The target is the NTF2 fold immunity protein from Pseudomonas.

Target sequence: MKTETSKQVLIDFLTRMHHWEDAFYHKQEELDENGEDDSETVKEYKKQLEAIFEEFTINDSKNSERIIDMGCTFPTTYNPNDKIIPVEINDNEAVYLVEQSTGFKSTFRFTLTKSKETWFILKKERLTHNTTWARSTI

Starting minibinder sequence: EEDEEEREILYEILELILREIRRKLRKGKSTFFDLNELKELAREYFPDDPDFMEEFDRLFERLSFGDDSAIPEMERLFKKYLFAPR

The predicted pose of the binder on its target:
């Protein structure tokens, strides 16, 4: 049986991150409203985020910035219902655009690469107003 | 005007980011994620404006060291470039 496609890997990443971001945001808001310490929650969510990044992204120091200092916005950065547009797909590399439907409504470009028959996110970029791509923290 | 509406939406979201930065600074919490989002937005909207980026980088550095007096200056910087005539 063939492993997941690059598109399905991206969808799964967006889904996992969407749920992680939503849960982390609301838990932090709850603790802040109650004046409660969040140190244990931060530790728990960091482990969850590390697991997501290990599963879906290439192990690269540039891709771990989000784990070092965690956070999220509301609305979330990632939403699995956002429009995904294939740009180029070949045996070892796949490039997709993801158009945020909420928040800043940015356009992201995800580059995925295949390693040992499994697709991983290599990098994320953000479209600028002069139509260039700037590196974006995953 | 679609362009003007986009700029107003950007500014509203900027205010949310800066408010969150202020809140976290007052509680002694990390602001790295919010600062990174701010930097990515600055690069998204003003990628070829070196005068903006020079001023932004100075204010960004002050914020990264916990100087929340840079917040109203950051607001003024963005207003200047989003809504200035010309």
């Amino acid at each position: 049986m063939k492993t997941e496609t690059s598109k399905q890997v991206l969808i799964d990443f967006l889904t996992r991150m969407h749920h992680w971001e939503d849960a982390f945001y609301h838990k932090q808001e709850e603790l802040d409203e109650n004046g409660e310490d969040d140190s244990e929650t931060v530790k728990e969510y960091k482990k969850q985020l590390e697991a997501i990044f290990e599963e879906f992204t290439i192990n690269d120091s540039k891709n771990s910035e989000r784990i070092i200092d965690m956070g999220c916005t509301f609305p979330t950065t990632y939403n699995p219902n956002d429009k995904i547009i294939p740009v180029e797909i070949n045996d070892n590399e796949a490039v997709y655009l993801v158009e945020q439907s909420t928040g800043f409504k940015s356009t992201f470009r995800f580059t995925l690469t295949k390693s040992k028959e499994t697709w991983f996110i290599l990098k994320k970029e953000r479209l600028t107003h002069n139509t260039t791509w700037a590196r974006s923290t995953i | 005007e679609e362009d003007e509406e986009e700029r107003e939406i950007l500014y509203e979201i900027l205010e949310l980011i800066l408010r969150e930065i202020r809140r976290k600074l007052r509680k002694g919490k990390s602001t790295f994620f919010d600062l990174n989002e701010l930097k990515e937005l600055a690069r998204e909207y003003f990628p070829d404006d070196p005068d903006f980026m020079e001023e932004f980088d100075r204010l960004f550095e002050r914020l990264s060291f916990g100087d929340d007096s840079a917040i109203p200056e950051m607001e003024r910087l963005f207003k200047k470039y989003l809504f200035a005539p010309r």

All structures and outcomes are computed predictions of the interface and its quality, untested by experiment.

## Candidate 1

E6→H + E37→L is predicted to be strongly deleterious relative to the starting design. Binder E6 in helix 1 only grazes target H129, while E37 in helix 2 forms a salt bridge with target R126. The variant has no reliable placement on the target, and the effects of its mutations cannot be separated.

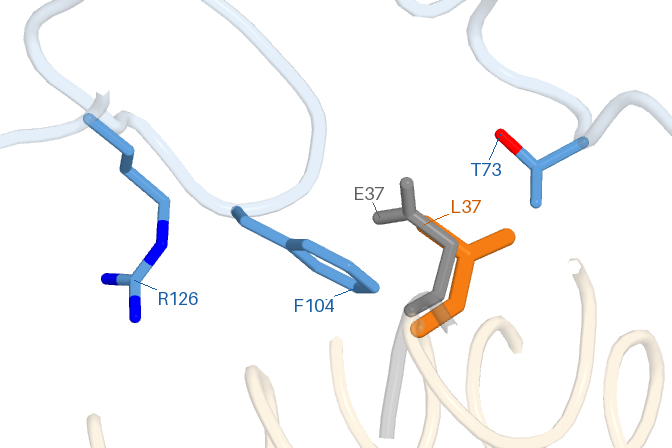
E37→L near target T73, F104 and R126, with the old side chain gray, the new one orange and target residues blue. The close-ups each come from a single predicted structure, whose polar contacts are dashed; only those that persist from model to model count as bonds in the text.

## Candidate 2

For E40→S + E44→M in helix 2, the prediction is strongly deleterious. Both glutamates pair with target R126; E40 also hydrogen-bonds to target S136 and the T137 backbone, and E44 to target S106. The complex becomes uncertain, plausibly because short serine and nonpolar methionine cannot sustain this polar network.

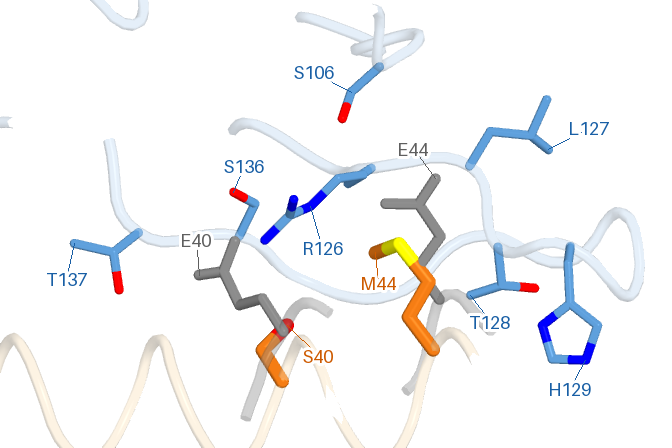
E40→S + E44→M with target S106, R126, H129, S136 and T137.

## Candidate 3

F33→Y in helix 2 is predicted to be strongly deleterious. The phenylalanine rests against target R66, G71, C72 and T73. One added hydroxyl leaves the binder without a dependable position, suggesting that this site lacks room or a hydrogen-bond partner for it.

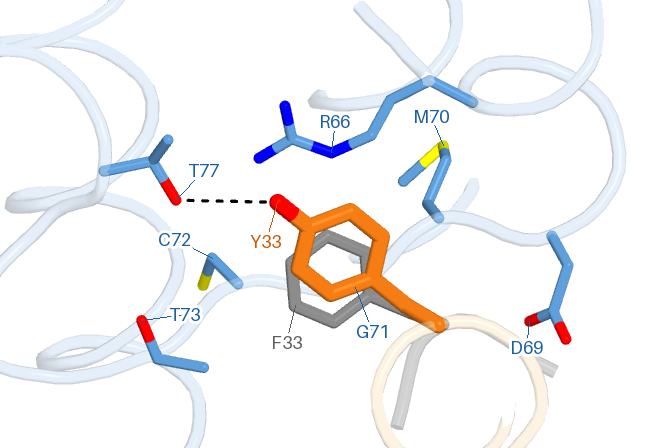
F33→Y beside target R66, G71, C72 and T73.

## Candidate 4

F32→W + E37→D in helix 2 is predicted to be neutral and is not retained. Tryptophan loses the backbone hydrogen bond from binder F32 to target D69, but still touches D69 and extends over target E65 and R66. The shorter aspartate gives up the salt bridge to target R126, against which binder E44 now packs. Gains may offset losses, or the lost bonds may matter little.

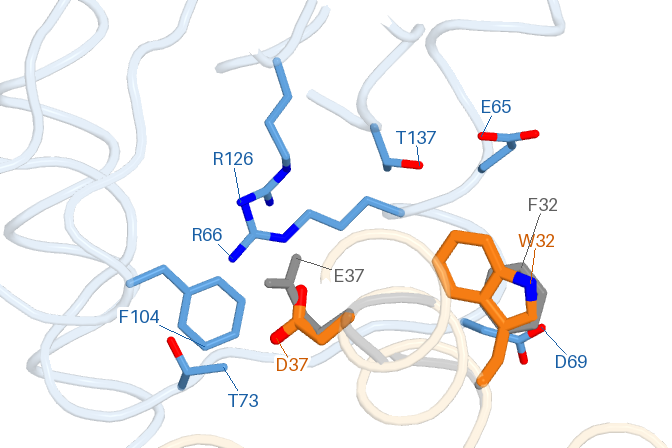
F32→W + E37→D with target E65, R66, D69 and R126.

## Candidate 5

E20→Q in helix 1 has a deleterious predicted effect. Binder E20 has no persistent partner on the target, yet exchanging its acid for an amide makes the binding mode uncertain. The contacts do not explain this result.

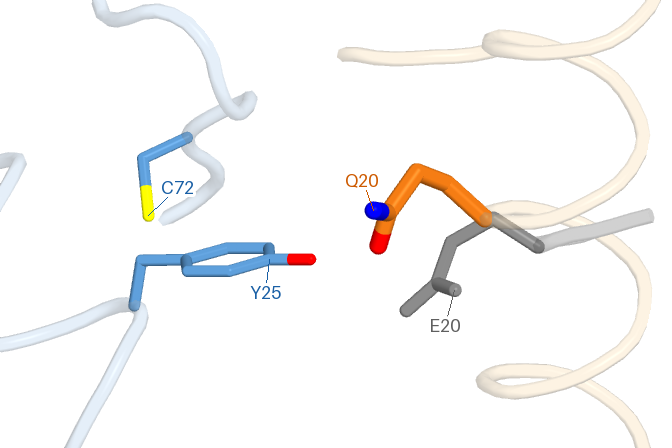
E20→Q near target Y25 and C72.

## Candidate 6

The loop mutations K29→N + P47→Y are predicted to be strongly deleterious. Binder K29 forms a salt bridge with target D38, and binder P47 lies against target T128 and N130. No reliable complex emerges, which could reflect the lost positive charge, the exchange of a rigid proline for a bulky aromatic residue, or both.

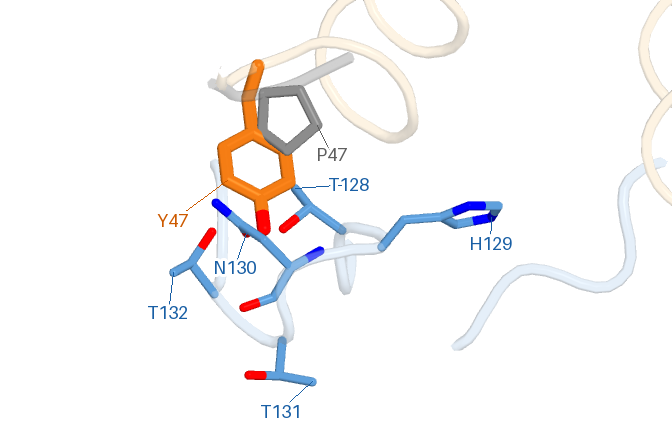
P47→Y, overlaid on the earlier pose, near target T128, H129 and N130.

## Candidate 7

With F32→L + L41→E in helix 2, the predicted effect is strongly deleterious. Binder F32 contacts target D69, and binder L41 sits against target F104; the variant cannot be placed with confidence. A carboxylate beside that aromatic ring is probably unfavorable, although the smaller side chain at position 32 may contribute.

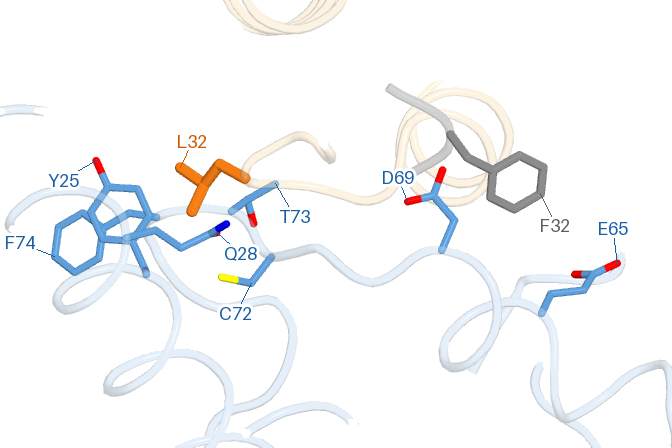
F32→L, overlaid on the earlier pose, near target E65, D69 and C72.

## Candidate 8

F33→L + N36→M in helix 2 is predicted to be strongly deleterious. Leucine removes the ring lying against target R66 and G71 to T73, while methionine removes the amide that hydrogen-bonds to target T137. Either loss might account for the poorly defined complex.

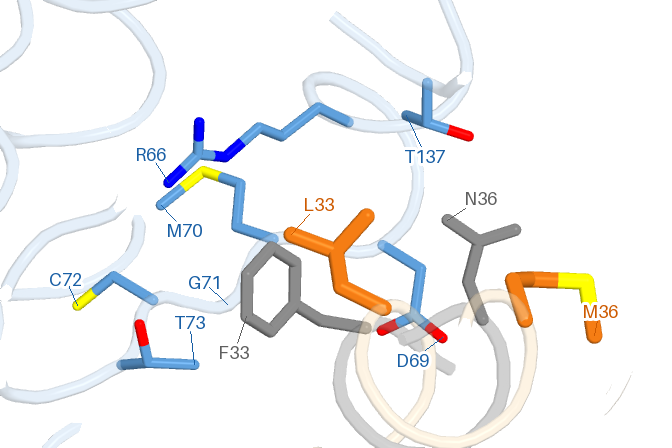
F33→L + N36→M with target R66, G71, C72, T73 and T137.

## Candidate 9

I13→L in helix 1 is predicted to be strongly beneficial, and the variant becomes the best design so far. Isoleucine contacts target F104, whereas leucine reaches both G103 and F104. Binder L14 also gains contact with target F104, and binder L41 with target R126. Because the two side chains match in size, moving the branch away from the backbone probably improves the fit against this target loop. Leucine's greater helix propensity may also help.

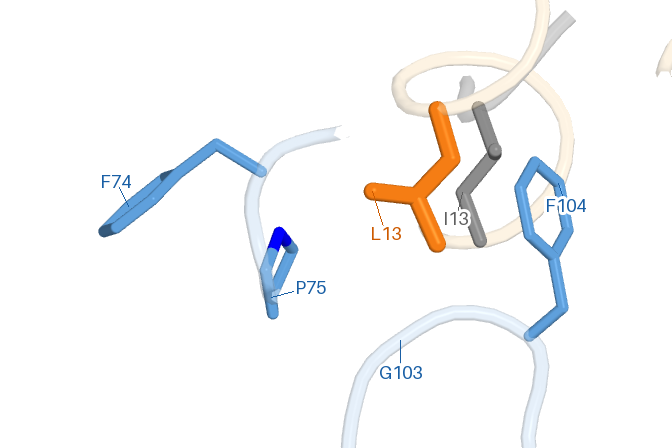
I13→L beside target F74, P75, G103 and F104.

## Candidate 10

Added to the design carrying L13, R23→K in helix 1 is predicted to be neutral and is not kept. Lysine preserves the salt bridge to target D32 and adds one to target E29, but binder E20 now lies near the like-charged E29. The extra pairing appears to bring little net benefit.

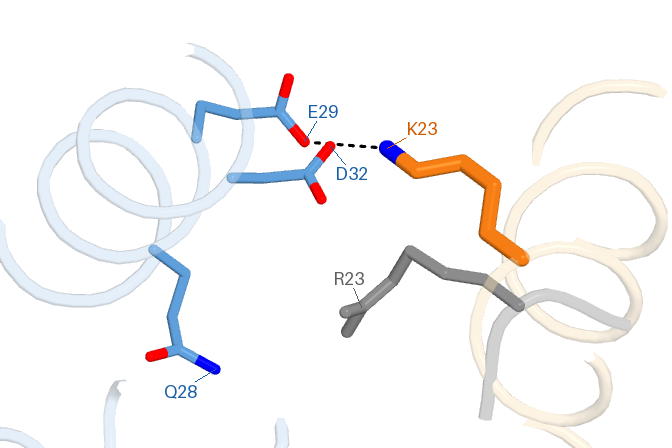
R23→K with target Q28, E29 and D32.

## Candidate 11

E37→Q + E40→D in helix 2 gives a strongly deleterious prediction. Both original glutamates pair with target R126, and the variant has no well-defined binding mode. Neutralizing one and shortening the other may weaken that pairing while pulling binder position 40 away from target S136 and T137.

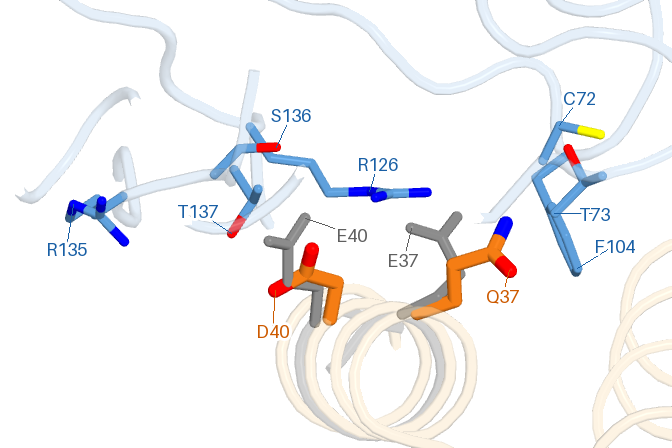
E37→Q + E40→D, overlaid on the earlier pose, near target R126, S136 and T137.

## Candidate 12

L13→Q + F33→V is predicted to be strongly deleterious. Glutamine brings polarity to the helix 1 contact with target G103 and F104, and valine leaves helix 2 much less surface for target R66, G71 and C72. The binder's position becomes unreliable, perhaps because two packing sites are disturbed together.

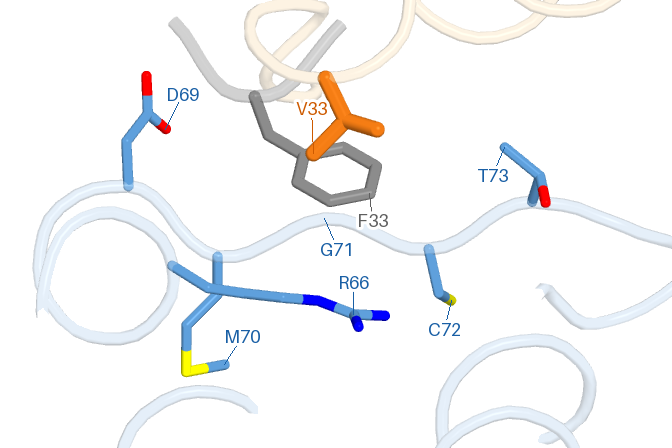
F33→V beside target R66, G71 and C72.

## Candidate 13

For F33→K + E37→W in helix 2, the predicted outcome is strongly deleterious. A flexible cation replaces the ring next to target R66, and a bulky indole replaces an acidic partner of target R126. Charge repulsion and crowding are possible causes, but there is no trustworthy complex in which to check them.

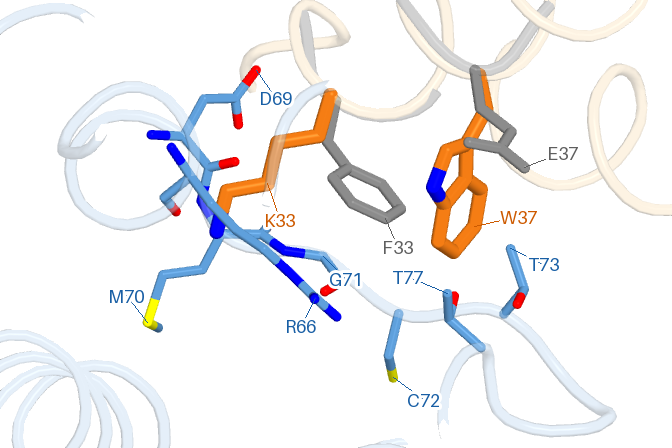
F33→K + E37→W, overlaid on the earlier pose, near target R66, G71, C72 and T73.

## Candidate 14

The loop mutation K29→R is predicted to be strongly deleterious. Lysine pairs with target D38, and although arginine keeps the charge, the binder is no longer placed reliably. The shape of the larger guanidinium group may be responsible, but the contacts offer no clear explanation.

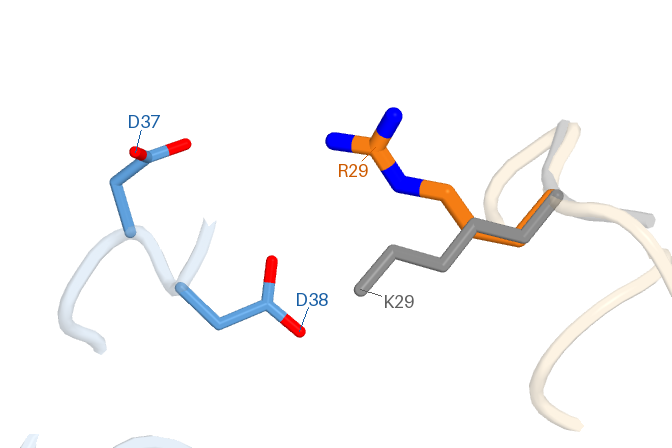
K29→R, overlaid on the earlier pose, near target D37 and D38.

## Candidate 15

Together, L10→R + E44→D are predicted to be strongly deleterious. In helix 1, L10 touches target F104, whereas arginine finds no lasting partner. In helix 2, aspartate keeps the salt bridge to target R126 and contacts T128 and H129, but loses the hydrogen bond to target S106.

The binder shifts, bringing its K24, E37 and L38 to target D69, T77 and F104, respectively. Meanwhile, binder L13 leaves target G103, and binder L14 and I17 leave target F104. The new contacts apparently do not compensate for the lost helix 1 packing.

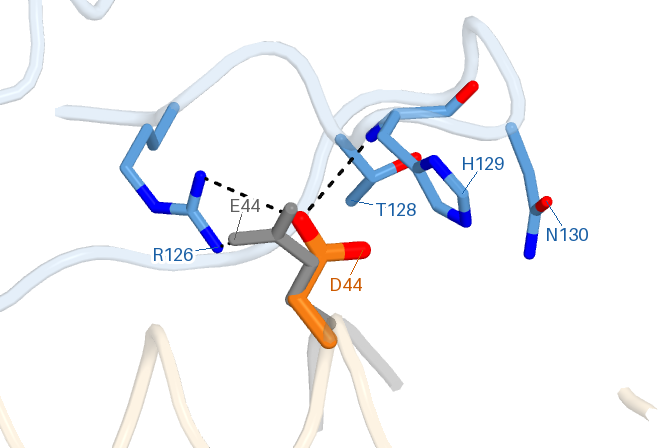
E44→D, with the old binder overlaid on the new pose, near target R126, T128 and H129.

## Candidate 16

Together, E44→Q + D48→N are predicted to be beneficial, and both join L13 in the best design so far. In helix 2, glutamine gives up the salt bridge to target R126 but keeps the hydrogen bond to target S106 and the backbone pairing with H129. It adds packing against S106 and a hydrogen bond to the target F104 backbone, plausibly because an amide can donate hydrogen bonds where a carboxylate cannot.

In the following loop, asparagine retains the hydrogen bond to target N130 but loses its packing there. Elsewhere, binder K24 bonds to the target M70 backbone and binder F32 meets target E65, while binder R23 loses its salt bridge to target D32 and binder L41 its contact with target R126. Neither mutation can be credited alone.

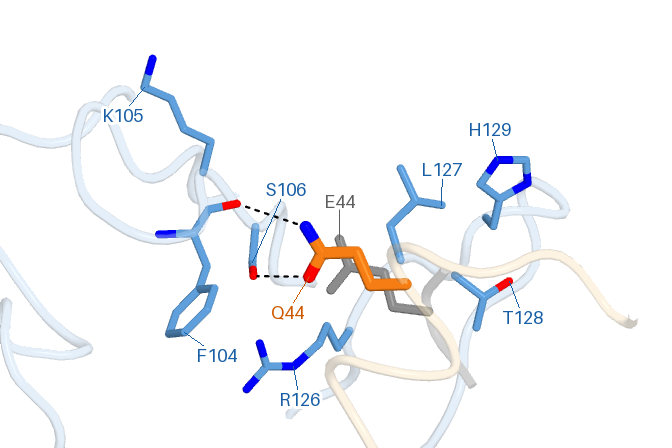
E44→Q with target F104, S106, R126 and H129.

## Candidate 17

K27→E + S30→D is predicted to be strongly deleterious. Binder K27 in helix 1 pairs with target D32, and S30 in the adjoining loop hydrogen-bonds to target D69. Each mutation would set an acid opposite an acid, so repulsion is a likely reason that no dependable complex is found.

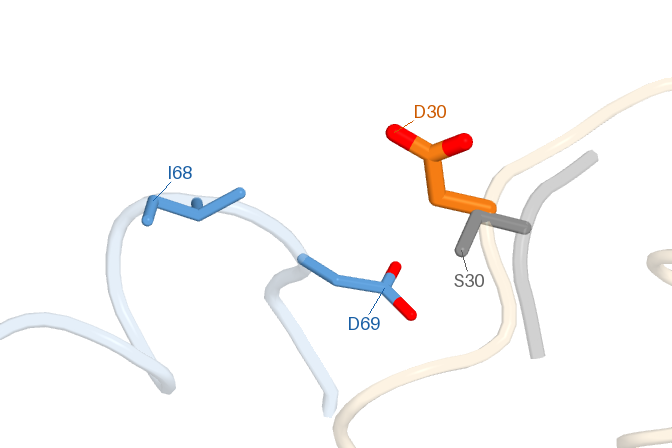
S30→D beside target I68 and D69.

## Candidate 18

The loop mutation T31→I has a neutral predicted effect and is not carried forward. Both side chains only brush target D69, which may explain the tolerance. New contacts from binder R23 to target D32 and from binder P47 to target H129 bring no evident advantage.

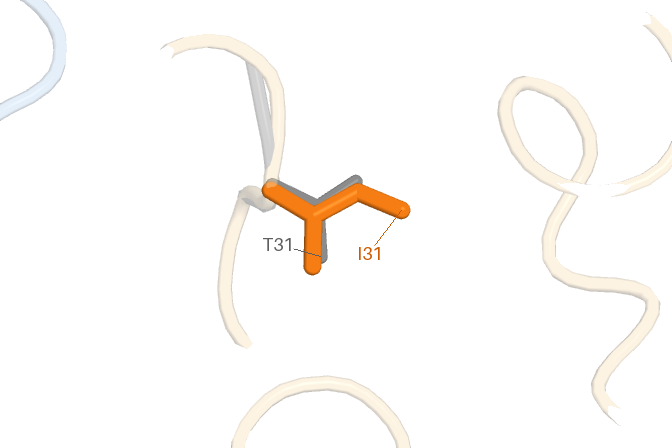
T31→I, with no target residue near enough to be drawn.

## Candidate 19

R23→K, now in the design carrying L13, Q44 and N48, is predicted to be neutral and is not retained. Here the helix 1 arginine only skims target Q28 and D32. Lysine forms salt bridges with target E29 and D32, while binder F32 loses contact with target E65. As in candidate 10, added charge pairing at this position seems to count for little.

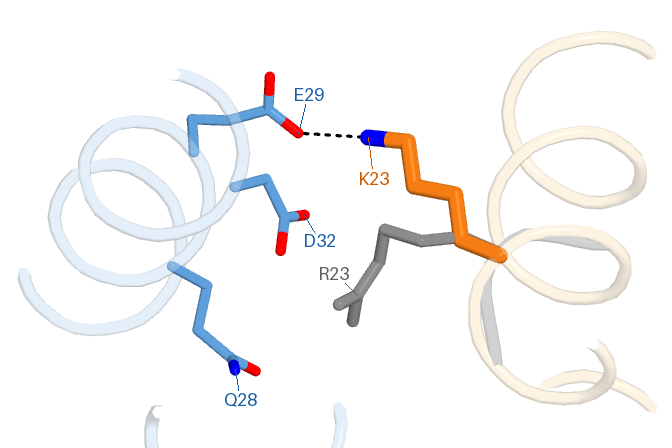
R23→K near target Q28, E29 and D32.

## Final design

The best design overall is candidate 16, which carries I13→L + E44→Q + D48→N. Its interface is modelled with confidence and is predicted to be far better than that of the starting design.

Final sequence: EEDEEEREILYELLELILREIRRKLRKGKSTFFDLNELKELARQYFPNDPDFMEEFDRLFERLSFGDDSAIPEMERLFKKYLFAPR

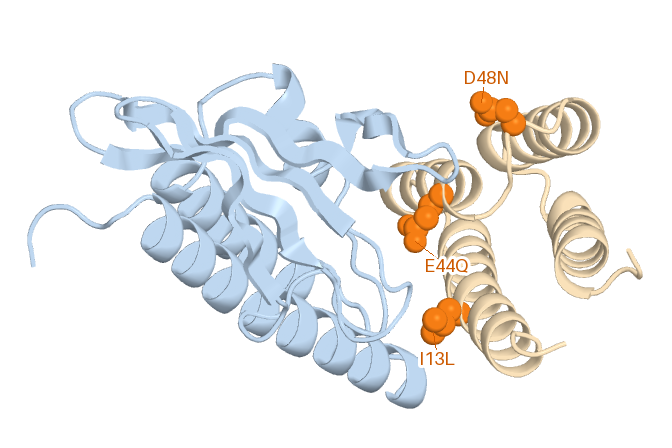
The final complex, with the target pale blue, the binder pale orange and the side chains of I13→L + E44→Q + D48→N as orange spheres.

The predictions favor a hydrophobic cluster around target F104, supplied by binder L10, L13, L14, I17, L41 and Y45, with leucine clearly preferred to isoleucine at position 13. They also favor phenylalanine at binder position 33, against target R66 and M70 to C72, where even tyrosine is poorly tolerated. Neighboring position 32 accommodates phenylalanine or, alongside E37→D, tryptophan.

Around these packing sites, the favored binder offers E40 to target R126, S136 and T137, supported by binder N36 and E37, although the E37 salt bridge appears dispensable in at least one context. Amides at binder positions 44 and 48, tested only together, suit the target F104 backbone, S106 and N130. Lysines at 27 and 29 and serine at 30 complement the target acids D32, D38 and D69, while positions 23 and 31 allow some variation.

The predictions argue against arginine at binder position 29 and glutamine at 20. With less certainty, because the evidence comes from paired mutations, they also disfavor polar or charged replacements for the leucines around target F104, shorter side chains at binder positions 40 and 44, and acids facing target D32 and D69.